The target is PilW, a type IV pilus biogenesis/stability protein from Plesiomonas.

Target sequence: MGLCAMRAGKTQEAEGYLIRALKHEPAKGSRLMLLADNELKSGNRAQAQFMLATYDRVLPPSADSLWMHIRLAKINNQYSALNQYGQQLAREYPQSQRYQQFLANEY

Starting nanobody, numbered sequentially along the chain: QLQLVESGGGLVQAGGSMRLSCAASGTISEFSMGWHRQAPGKQRELVAKIMLISPTYDDSVKGRFTISRDNTKNTVYLQMNSLKVEDTAVYYCAAYDILDPDNEYWGQGTQVTVSS

The two are predicted to dock like this:
């Protein structure tokens, strides 16, 4: 068993915990996205991406999850994706603080 | 209530190695686990933390210390290599609930003394 397989096993274990927790208490999705944003601000891109990917498996989009997609798309220079998520944020959450931040280019 | 008990501290010569253990009274998979230290006359500082898939380290210990966890044994470890006199401190294990920010738990600490 190689190092990639061992790392995949640890990632799978962490994902399983988050999936179970979010299925049990879906309201904690907003907390998870806050933590992901803080991890991204701290430079921990891989953990933020992992948290967002796991969120998306269990919960529908939210203003916070779309915001995380926008921020990661900006960091990864994925401007087509950034525009698509920005349009979704504008359409689905026009009254959100995250949309105001998007309009202000705070991503 | 989660209880944390540290062990493995003691006296070690500079350049030496030591491994600390922190045994938890219950499941730790929902916690971010960390080691903090407090030297005499100084404020307690974060040494290492492991949340989900990523560890993080204070710059003063990067490359020398390794945090790891075994959720099946409800135990977290701190492997300390290339120890320096300035690593002398009481080391505390801490647990922070990942999805419930009001819950944090602390051990009573274990003394690490590095002699020159």
């Amino acid at each position: 068993m190689g190092l990639c397989a061992m790392r995949a096993g640890k990632t799978q274990e962490a994902e399983g915990y988050l999936i179970r927790a979010l299925k049990h208490e879906p309201a904690k999705g907003s907390r998870l996205m806050l933590l992901a944003d803080n991890e991204l601000k701290s430079g921990n891109r891989a953990q933020a991406q992992f948290m967002l990917a796991t969120y998306d498996r269990v919960l529908p989009p939210s203003a916070d999850s779309l915001w995380m997609h926008i921020r990661l798309a900006k960091i990864n220079n994925q401007y087509s994706a950034l525009n698509q998520y920005g349009q979704q944020l504008a359409r689905e959450y026009p009254q959100s603080q995250r949309y105001q931040q998007f309009l202000a280019n705070e991503y | 209530q989660l209880q944390l008990v540290e062990s493995g501290g003691g006296l070690v010569q500079a350049g030496g190695s030591m491994r600390l253990s922190c045994a938890a009274s219950g499941t730790i998979s929902e916690f971010s686990m960390g080691w903090h230290r407090q030297a005499p006359g100084k404020q307690r500082e974060l040494v290492a933390k492991i949340m989900l898939i990523s560890p993080t380290y204070d710059d003063s210990v990067k490359g020398r210390f390794t945090i790891s966890r075994d959720n099946t044994k409800n135990t977290v470890y701190l492997q300390m290599n290339s120890l320096k006199v300035e690593d002398t401190a009481v080391y505390y294990c801490a647990a922070y609930d990942i999805l419930d920010p009001d819950n944090e738990y602390w051990g009573q600490g274990t003394q690490v003394t590095v002699s020159s």

Every structure and binding effect here is a computed estimate, still awaiting confirmation by experiment.

## Candidate 1: M51P

We begin in CDR2 with M51P, which is predicted to be severely damaging. The binder's Met51 rests against the target's Glu39 and Met51, and its backbone hydrogen-bonds to target Gln47. With proline, no reliable pose emerges. Its short, rigid ring may both lose that reach and distort the loop.

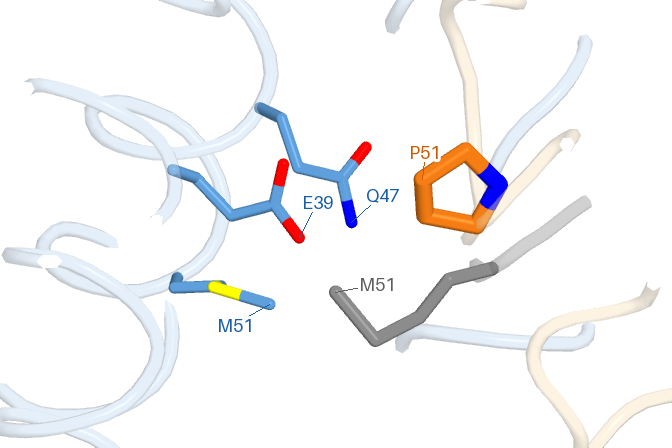
M51P, with the old side chain gray, the new one orange, and target Glu39, Gln47 and Met51 blue. In every panel, a dashed line is a polar contact in that particular model; the text goes by what most predictions agree on, which may be fewer bonds.

## Candidate 2: L99E

Over in CDR3, L99E is also predicted to be severely damaging. Leucine lies against target Lys28 and Leu32, with a backbone hydrogen bond to the lysine. Glutamate leaves the binder's placement uncertain, suggesting that this patch prefers hydrocarbon despite the nearby positive charge.

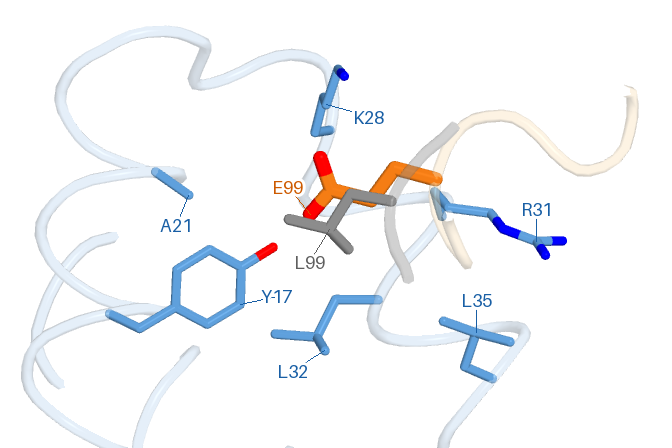
L99E laid onto the earlier pose, near target Lys28, Arg31 and Leu32.

## Candidate 3: D100Q

Next door, the prediction for D100Q is damaging. Aspartate only grazes target Lys28, while glutamine packs against it. Losing a negative charge beside lysine might matter, but the contacts alone don't explain the decline.

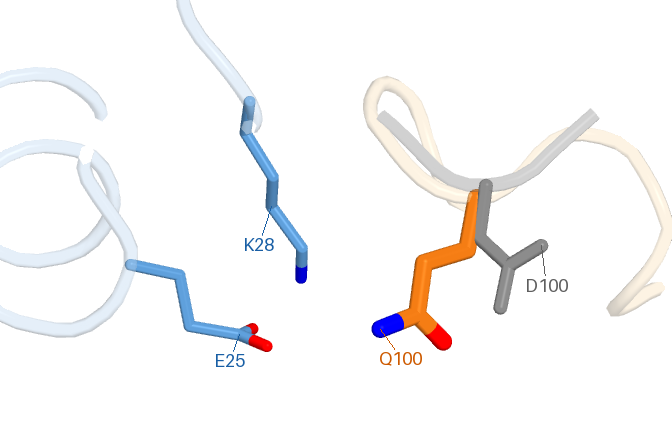
D100Q beside target Glu25 and Lys28.

## Candidate 4: M51N

Back in CDR2, M51N is predicted to be highly damaging. No dependable complex forms in the model. Asparagine, short and polar, probably cannot replace methionine's packing against target Glu39 and Met51.

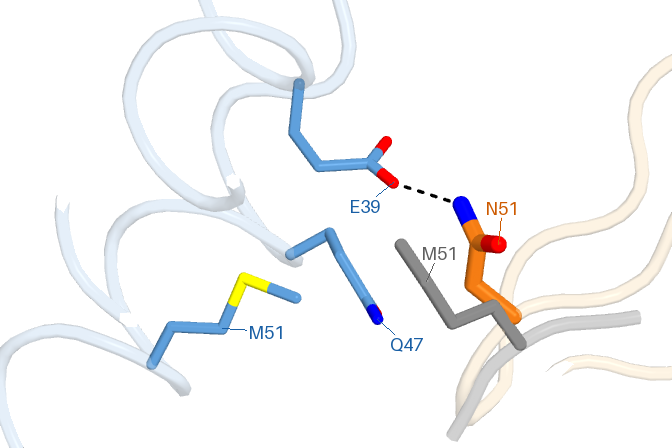
M51N facing target Glu39, Gln47 and Met51.

## Candidate 5: M51I

What about M51I? It is predicted to be damaging. Isoleucine keeps the backbone bond to target Gln47 but loses the packing on Glu39 and Met51. Gains elsewhere, including a salt bridge from binder Glu30 to target Arg20, don't compensate. Apparently this position needs length as well as nonpolar character.

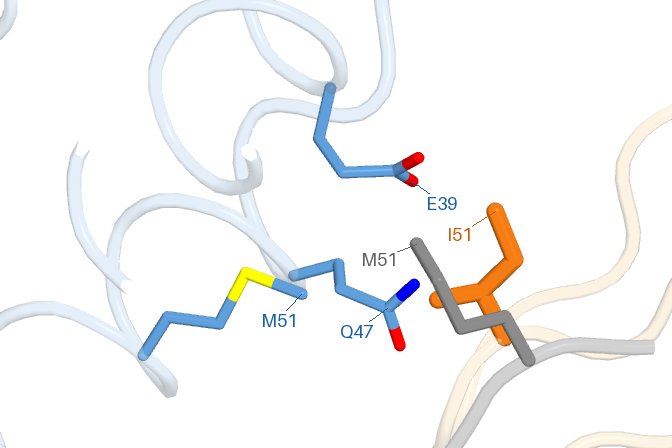
M51I with target Glu39, Gln47 and Met51.

## Candidate 6: M51I, T56V, I98F

Combining M51I with T56V in CDR2 and I98F in CDR3 is predicted to be severely damaging. Beforehand, binder Thr56 just brushes target Asn44, and binder Ile98 skims target Tyr17, Arg31 and Leu35. Afterward we have no trustworthy pose. M51I is costly alone, but we can't assign the additional loss to either companion.

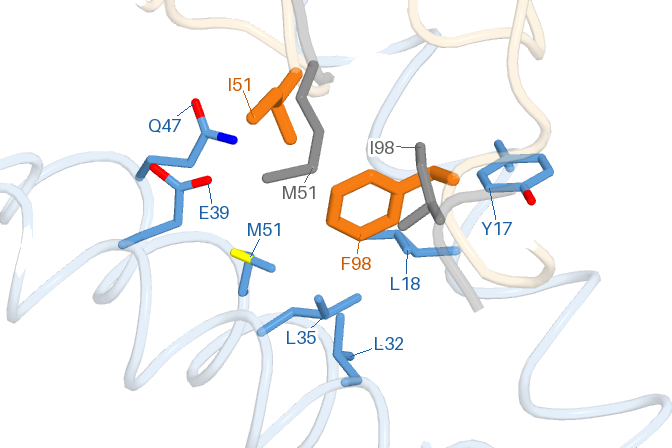
I98F and M51I among target Tyr17, Leu35, Glu39 and Met51.

## Candidate 7: E30S

In CDR1, E30S is predicted to be damaging. Both side chains sit against target Tyr17. Elsewhere a few contacts appear, while binder Leu52 loses its packing on target Met51. These mixed changes offer no clear explanation, and the starting sequence remains our working design.

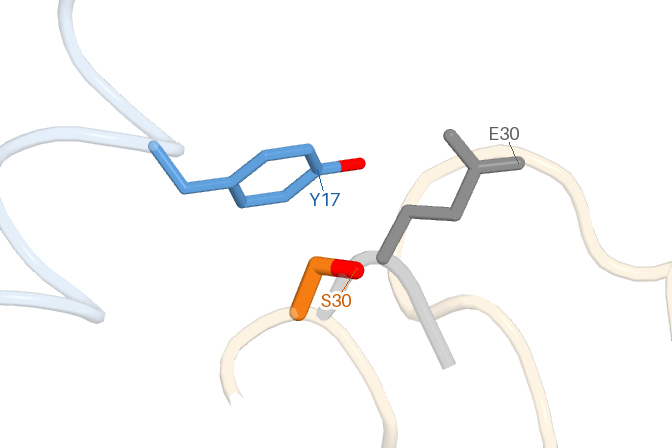
E30S next to target Tyr17.

## Candidate 8: I53F

The CDR2 mutation I53F is predicted to be advantageous. Phenylalanine keeps isoleucine's packing on target Gln47 and Phe50, along with the backbone bond to Gln47, and also reaches target Arg7, Thr11 and Ala46. The broad ring plausibly fills more space between these helices, although binder Leu52 gives up target Ala14 and Leu18. This becomes the working design.

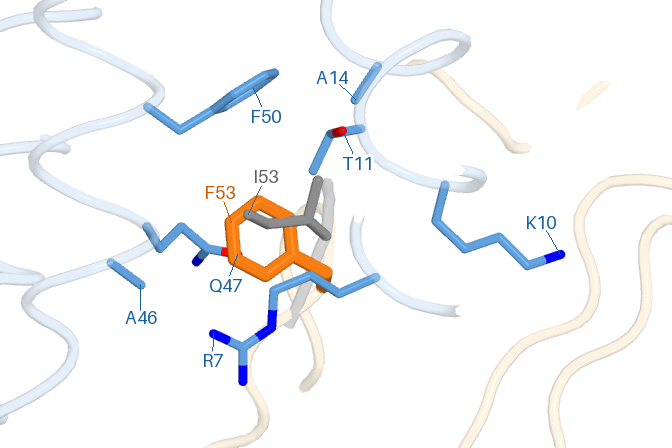
I53F amid target Arg7, Thr11, Ala46, Gln47 and Phe50.

## Candidate 9: S29N, D97V, D100W

Together, S29N in CDR1 and D97V and D100W in CDR3 are predicted to be tolerated, with essentially no change. Tryptophan spreads over target Ala21, Glu25 and Lys28 and hydrogen-bonds to Glu25. Asparagine loosens serine's contact with target Glu13, while valine, like aspartate, hardly meets target Tyr17. Gains and losses may cancel, and none of these mutations is kept.

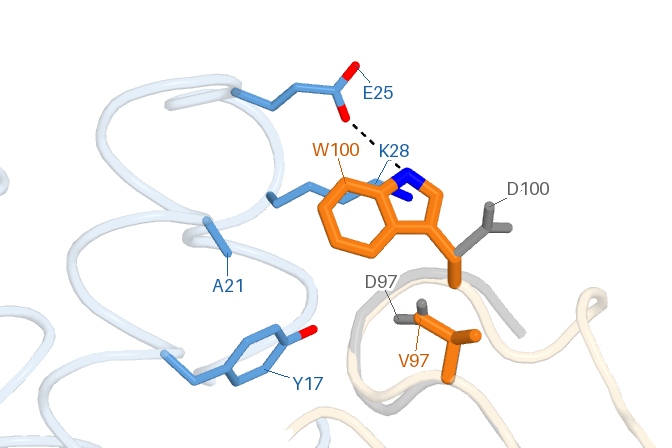
D100W and D97V with target Tyr17, Ala21, Glu25 and Lys28.

## Candidate 10: S29E, E30W, M51T

For S29E and E30W in CDR1 with M51T in CDR2, the prediction is strongly damaging. The original CDR1 residues touch target Glu13 and Tyr17, and methionine now spans target Leu35, Glu39 and Met51. The variant cannot be placed reliably. Earlier results make threonine a suspect, though nothing isolates it.

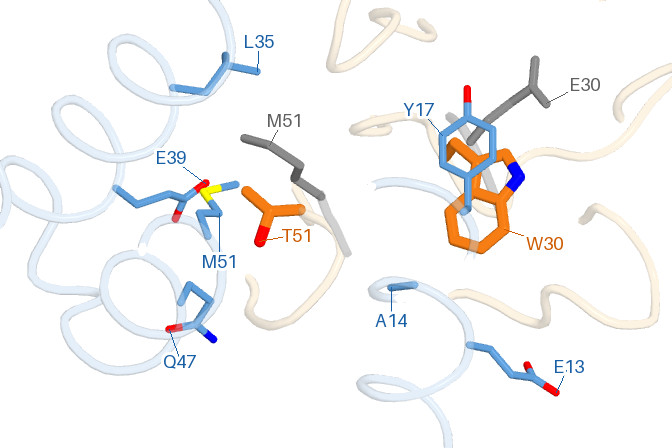
E30W and M51T near target Glu13, Tyr17, Leu35 and Glu39.

## Candidate 11: L99N

L99N, in CDR3, is predicted to be severely damaging. In the working design, leucine nestles among target Tyr17, Leu18, Lys28 and Leu32, whereas asparagine yields no convincing pose. Since a neutral polar residue fares badly just as glutamate does, the likely common cause is lost hydrophobic packing.

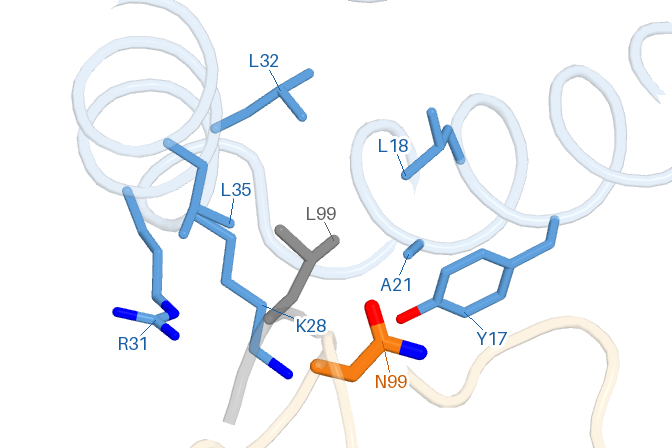
L99N superimposed on the earlier pose, with target Tyr17, Leu18, Lys28 and Leu32.

## Candidate 12: L52I

Now take L52I in CDR2, which is predicted to be advantageous. Both isomers contact target Gln47 and Phe50, but isoleucine trades target Met51 for Thr11 and adds a backbone hydrogen bond to Gln47. Branching closer to the backbone may settle the loop against this helix. The working design now carries L52I and I53F.

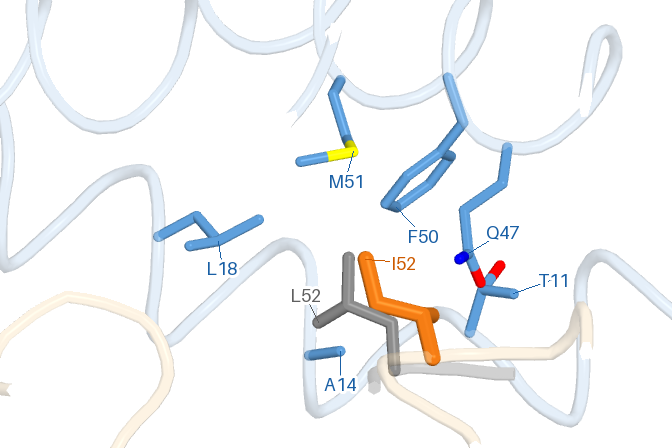
L52I among target Thr11, Gln47, Phe50 and Met51.

## Candidate 13: M51F

One residue earlier, M51F is predicted to be highly damaging. Phenylalanine retains methionine's packing on target Leu35, Glu39 and Met51 and adds Gln47. However, binder Ile52 loses target Thr11, and binder Thr56 loses its hydrogen bond to target Asn44. The stiff ring may fit only by displacing its neighbours.

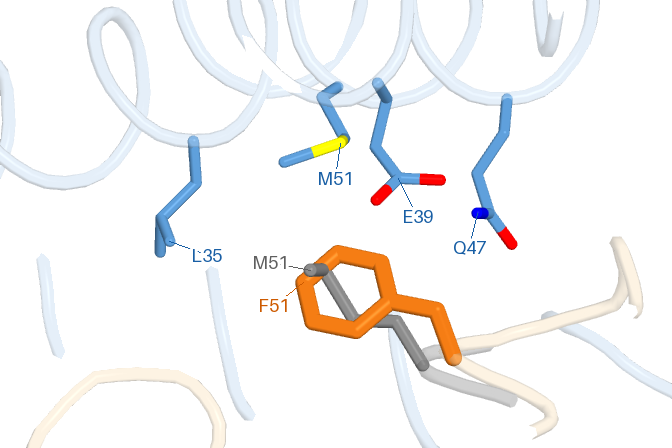
M51F against target Leu35, Glu39, Gln47 and Met51.

## Candidate 14: D97V

On its own, the CDR3 mutation D97V is predicted to be tolerated, leaving things about level. Aspartate's hydrogen bond to target Tyr17 disappears, and valine scarcely reaches that residue. The backbone of binder Leu99 bonds to the tyrosine instead, perhaps compensating. The working design stays as it is.

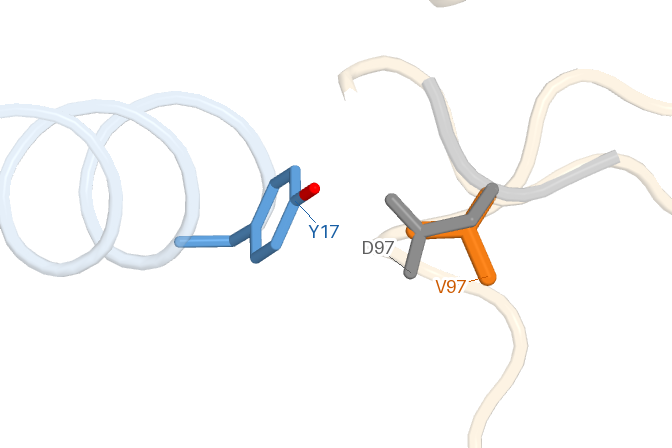
D97V beside target Tyr17.

## Candidate 15: F53Y

Adding a hydroxyl in CDR2 through F53Y is predicted to be severely damaging. Tyrosine gains target Leu3 and hydrogen bonds to the backbone of target Ala46 and Gln47, but no longer packs against Phe50. Binder Met51 also loses target Leu35 and Glu39. Satisfying the hydroxyl seems to pull the loop away from more valuable packing.

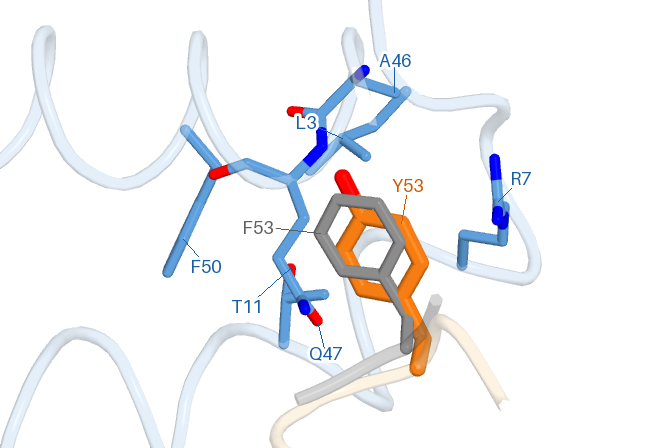
F53Y with target Leu3, Ala46, Gln47 and Phe50.

## Candidate 16: P55G, D97L, P101E

As a group, P55G in CDR2 with D97L and P101E in CDR3 is predicted to be advantageous. Glycine preserves proline's backbone bond to target Asn44. Leucine replaces a hydrogen bond to target Tyr17 with packing, which suits an aromatic ring. Glutamate gives up proline's contact with target Arg31 and only brushes Leu35.

Elsewhere, binder Glu30 gains a salt bridge to target Arg20, while binder Thr56 loses its bond to target Asn44. We can't credit any single mutation, and all three enter the working design.

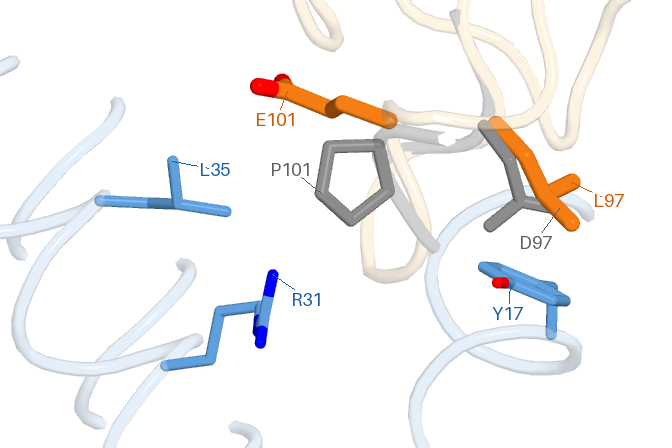
D97L and P101E near target Tyr17, Arg31 and Leu35.

## Candidate 17: F53L

Returning to CDR2, we find that F53L is predicted to be strongly damaging. Leucine holds on to target Thr11, Ala46 and Gln47 but loses Arg7 and Phe50. A smaller aliphatic side chain apparently cannot span the site as the phenyl ring does.

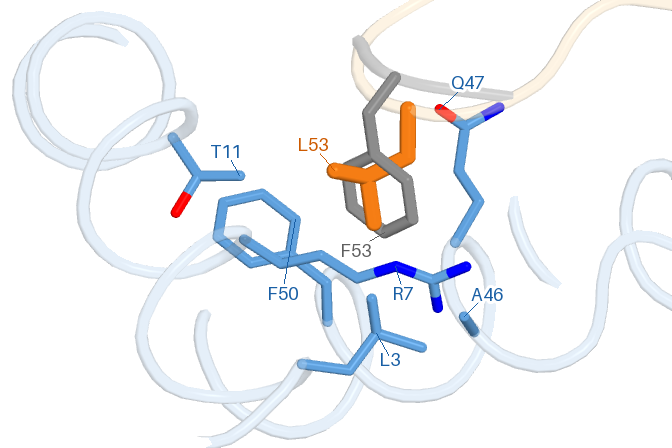
F53L amid target Arg7, Thr11, Gln47 and Phe50.

## Candidate 18: L99F

In CDR3, L99F is predicted to be tolerated, with no appreciable change. Phenylalanine keeps leucine's contacts with target Leu18, Lys28, Arg31 and Leu32 and adds Tyr17 and Ala21. Meanwhile CDR1 loses its hydrogen bond to target Glu13 and its salt bridge to Arg20, possibly offsetting that gain. Leucine stays.

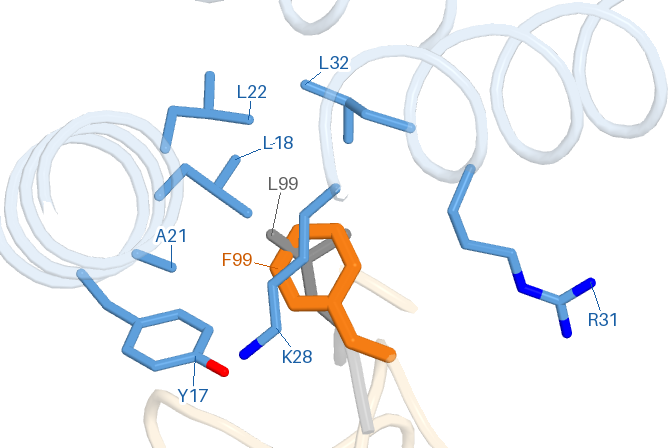
L99F surrounded by target Tyr17, Leu18, Ala21, Lys28, Arg31 and Leu32.

## What this target wants

The best design overall is candidate 16, carrying L52I, I53F, P55G, D97L and P101E. It is predicted to be far better than the start, with a confidently modelled interface.

Final sequence: QLQLVESGGGLVQAGGSMRLSCAASGTISEFSMGWHRQAPGKQRELVAKIMIFSGTYDDSVKGRFTISRDNTKNTVYLQMNSLKVEDTAVYYCAAYLILDEDNEYWGQGTQVTVSS

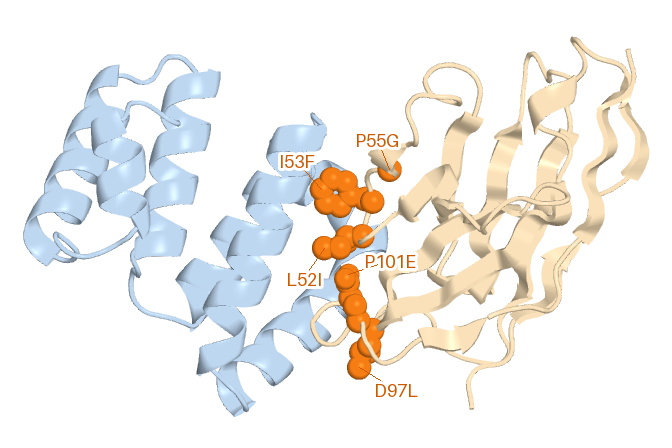
The whole final complex, with the target pale blue, the binder pale orange and the side chains that differ from the start as orange spheres.

The predictions favor an interface built around CDR2. Binder position 51 prefers long, flexible methionine against target Leu35, Glu39 and Met51. Position 52 does better with isoleucine than leucine, and position 53 wants a phenyl ring stretching from target Arg7 to Phe50. Backbone hydrogen bonds from binder residues 52 through 55 tie this loop to target Gln47 and Asn44.

In CDR3, they favor a hydrophobic residue at 99, either leucine or phenylalanine, against target Leu18 and Leu32. Binder position 97 is more permissive. In CDR1, glutamate is preferred to serine at 30, where it ends up lying on target Tyr17 and pairing with Arg20.

They argue against shorter or more rigid residues at binder position 51, a hydroxyl or a smaller side chain at 53, and polar residues at 99. Across these models, an extra contact is worth having only when weighed against what the rest of the interface gives up for it.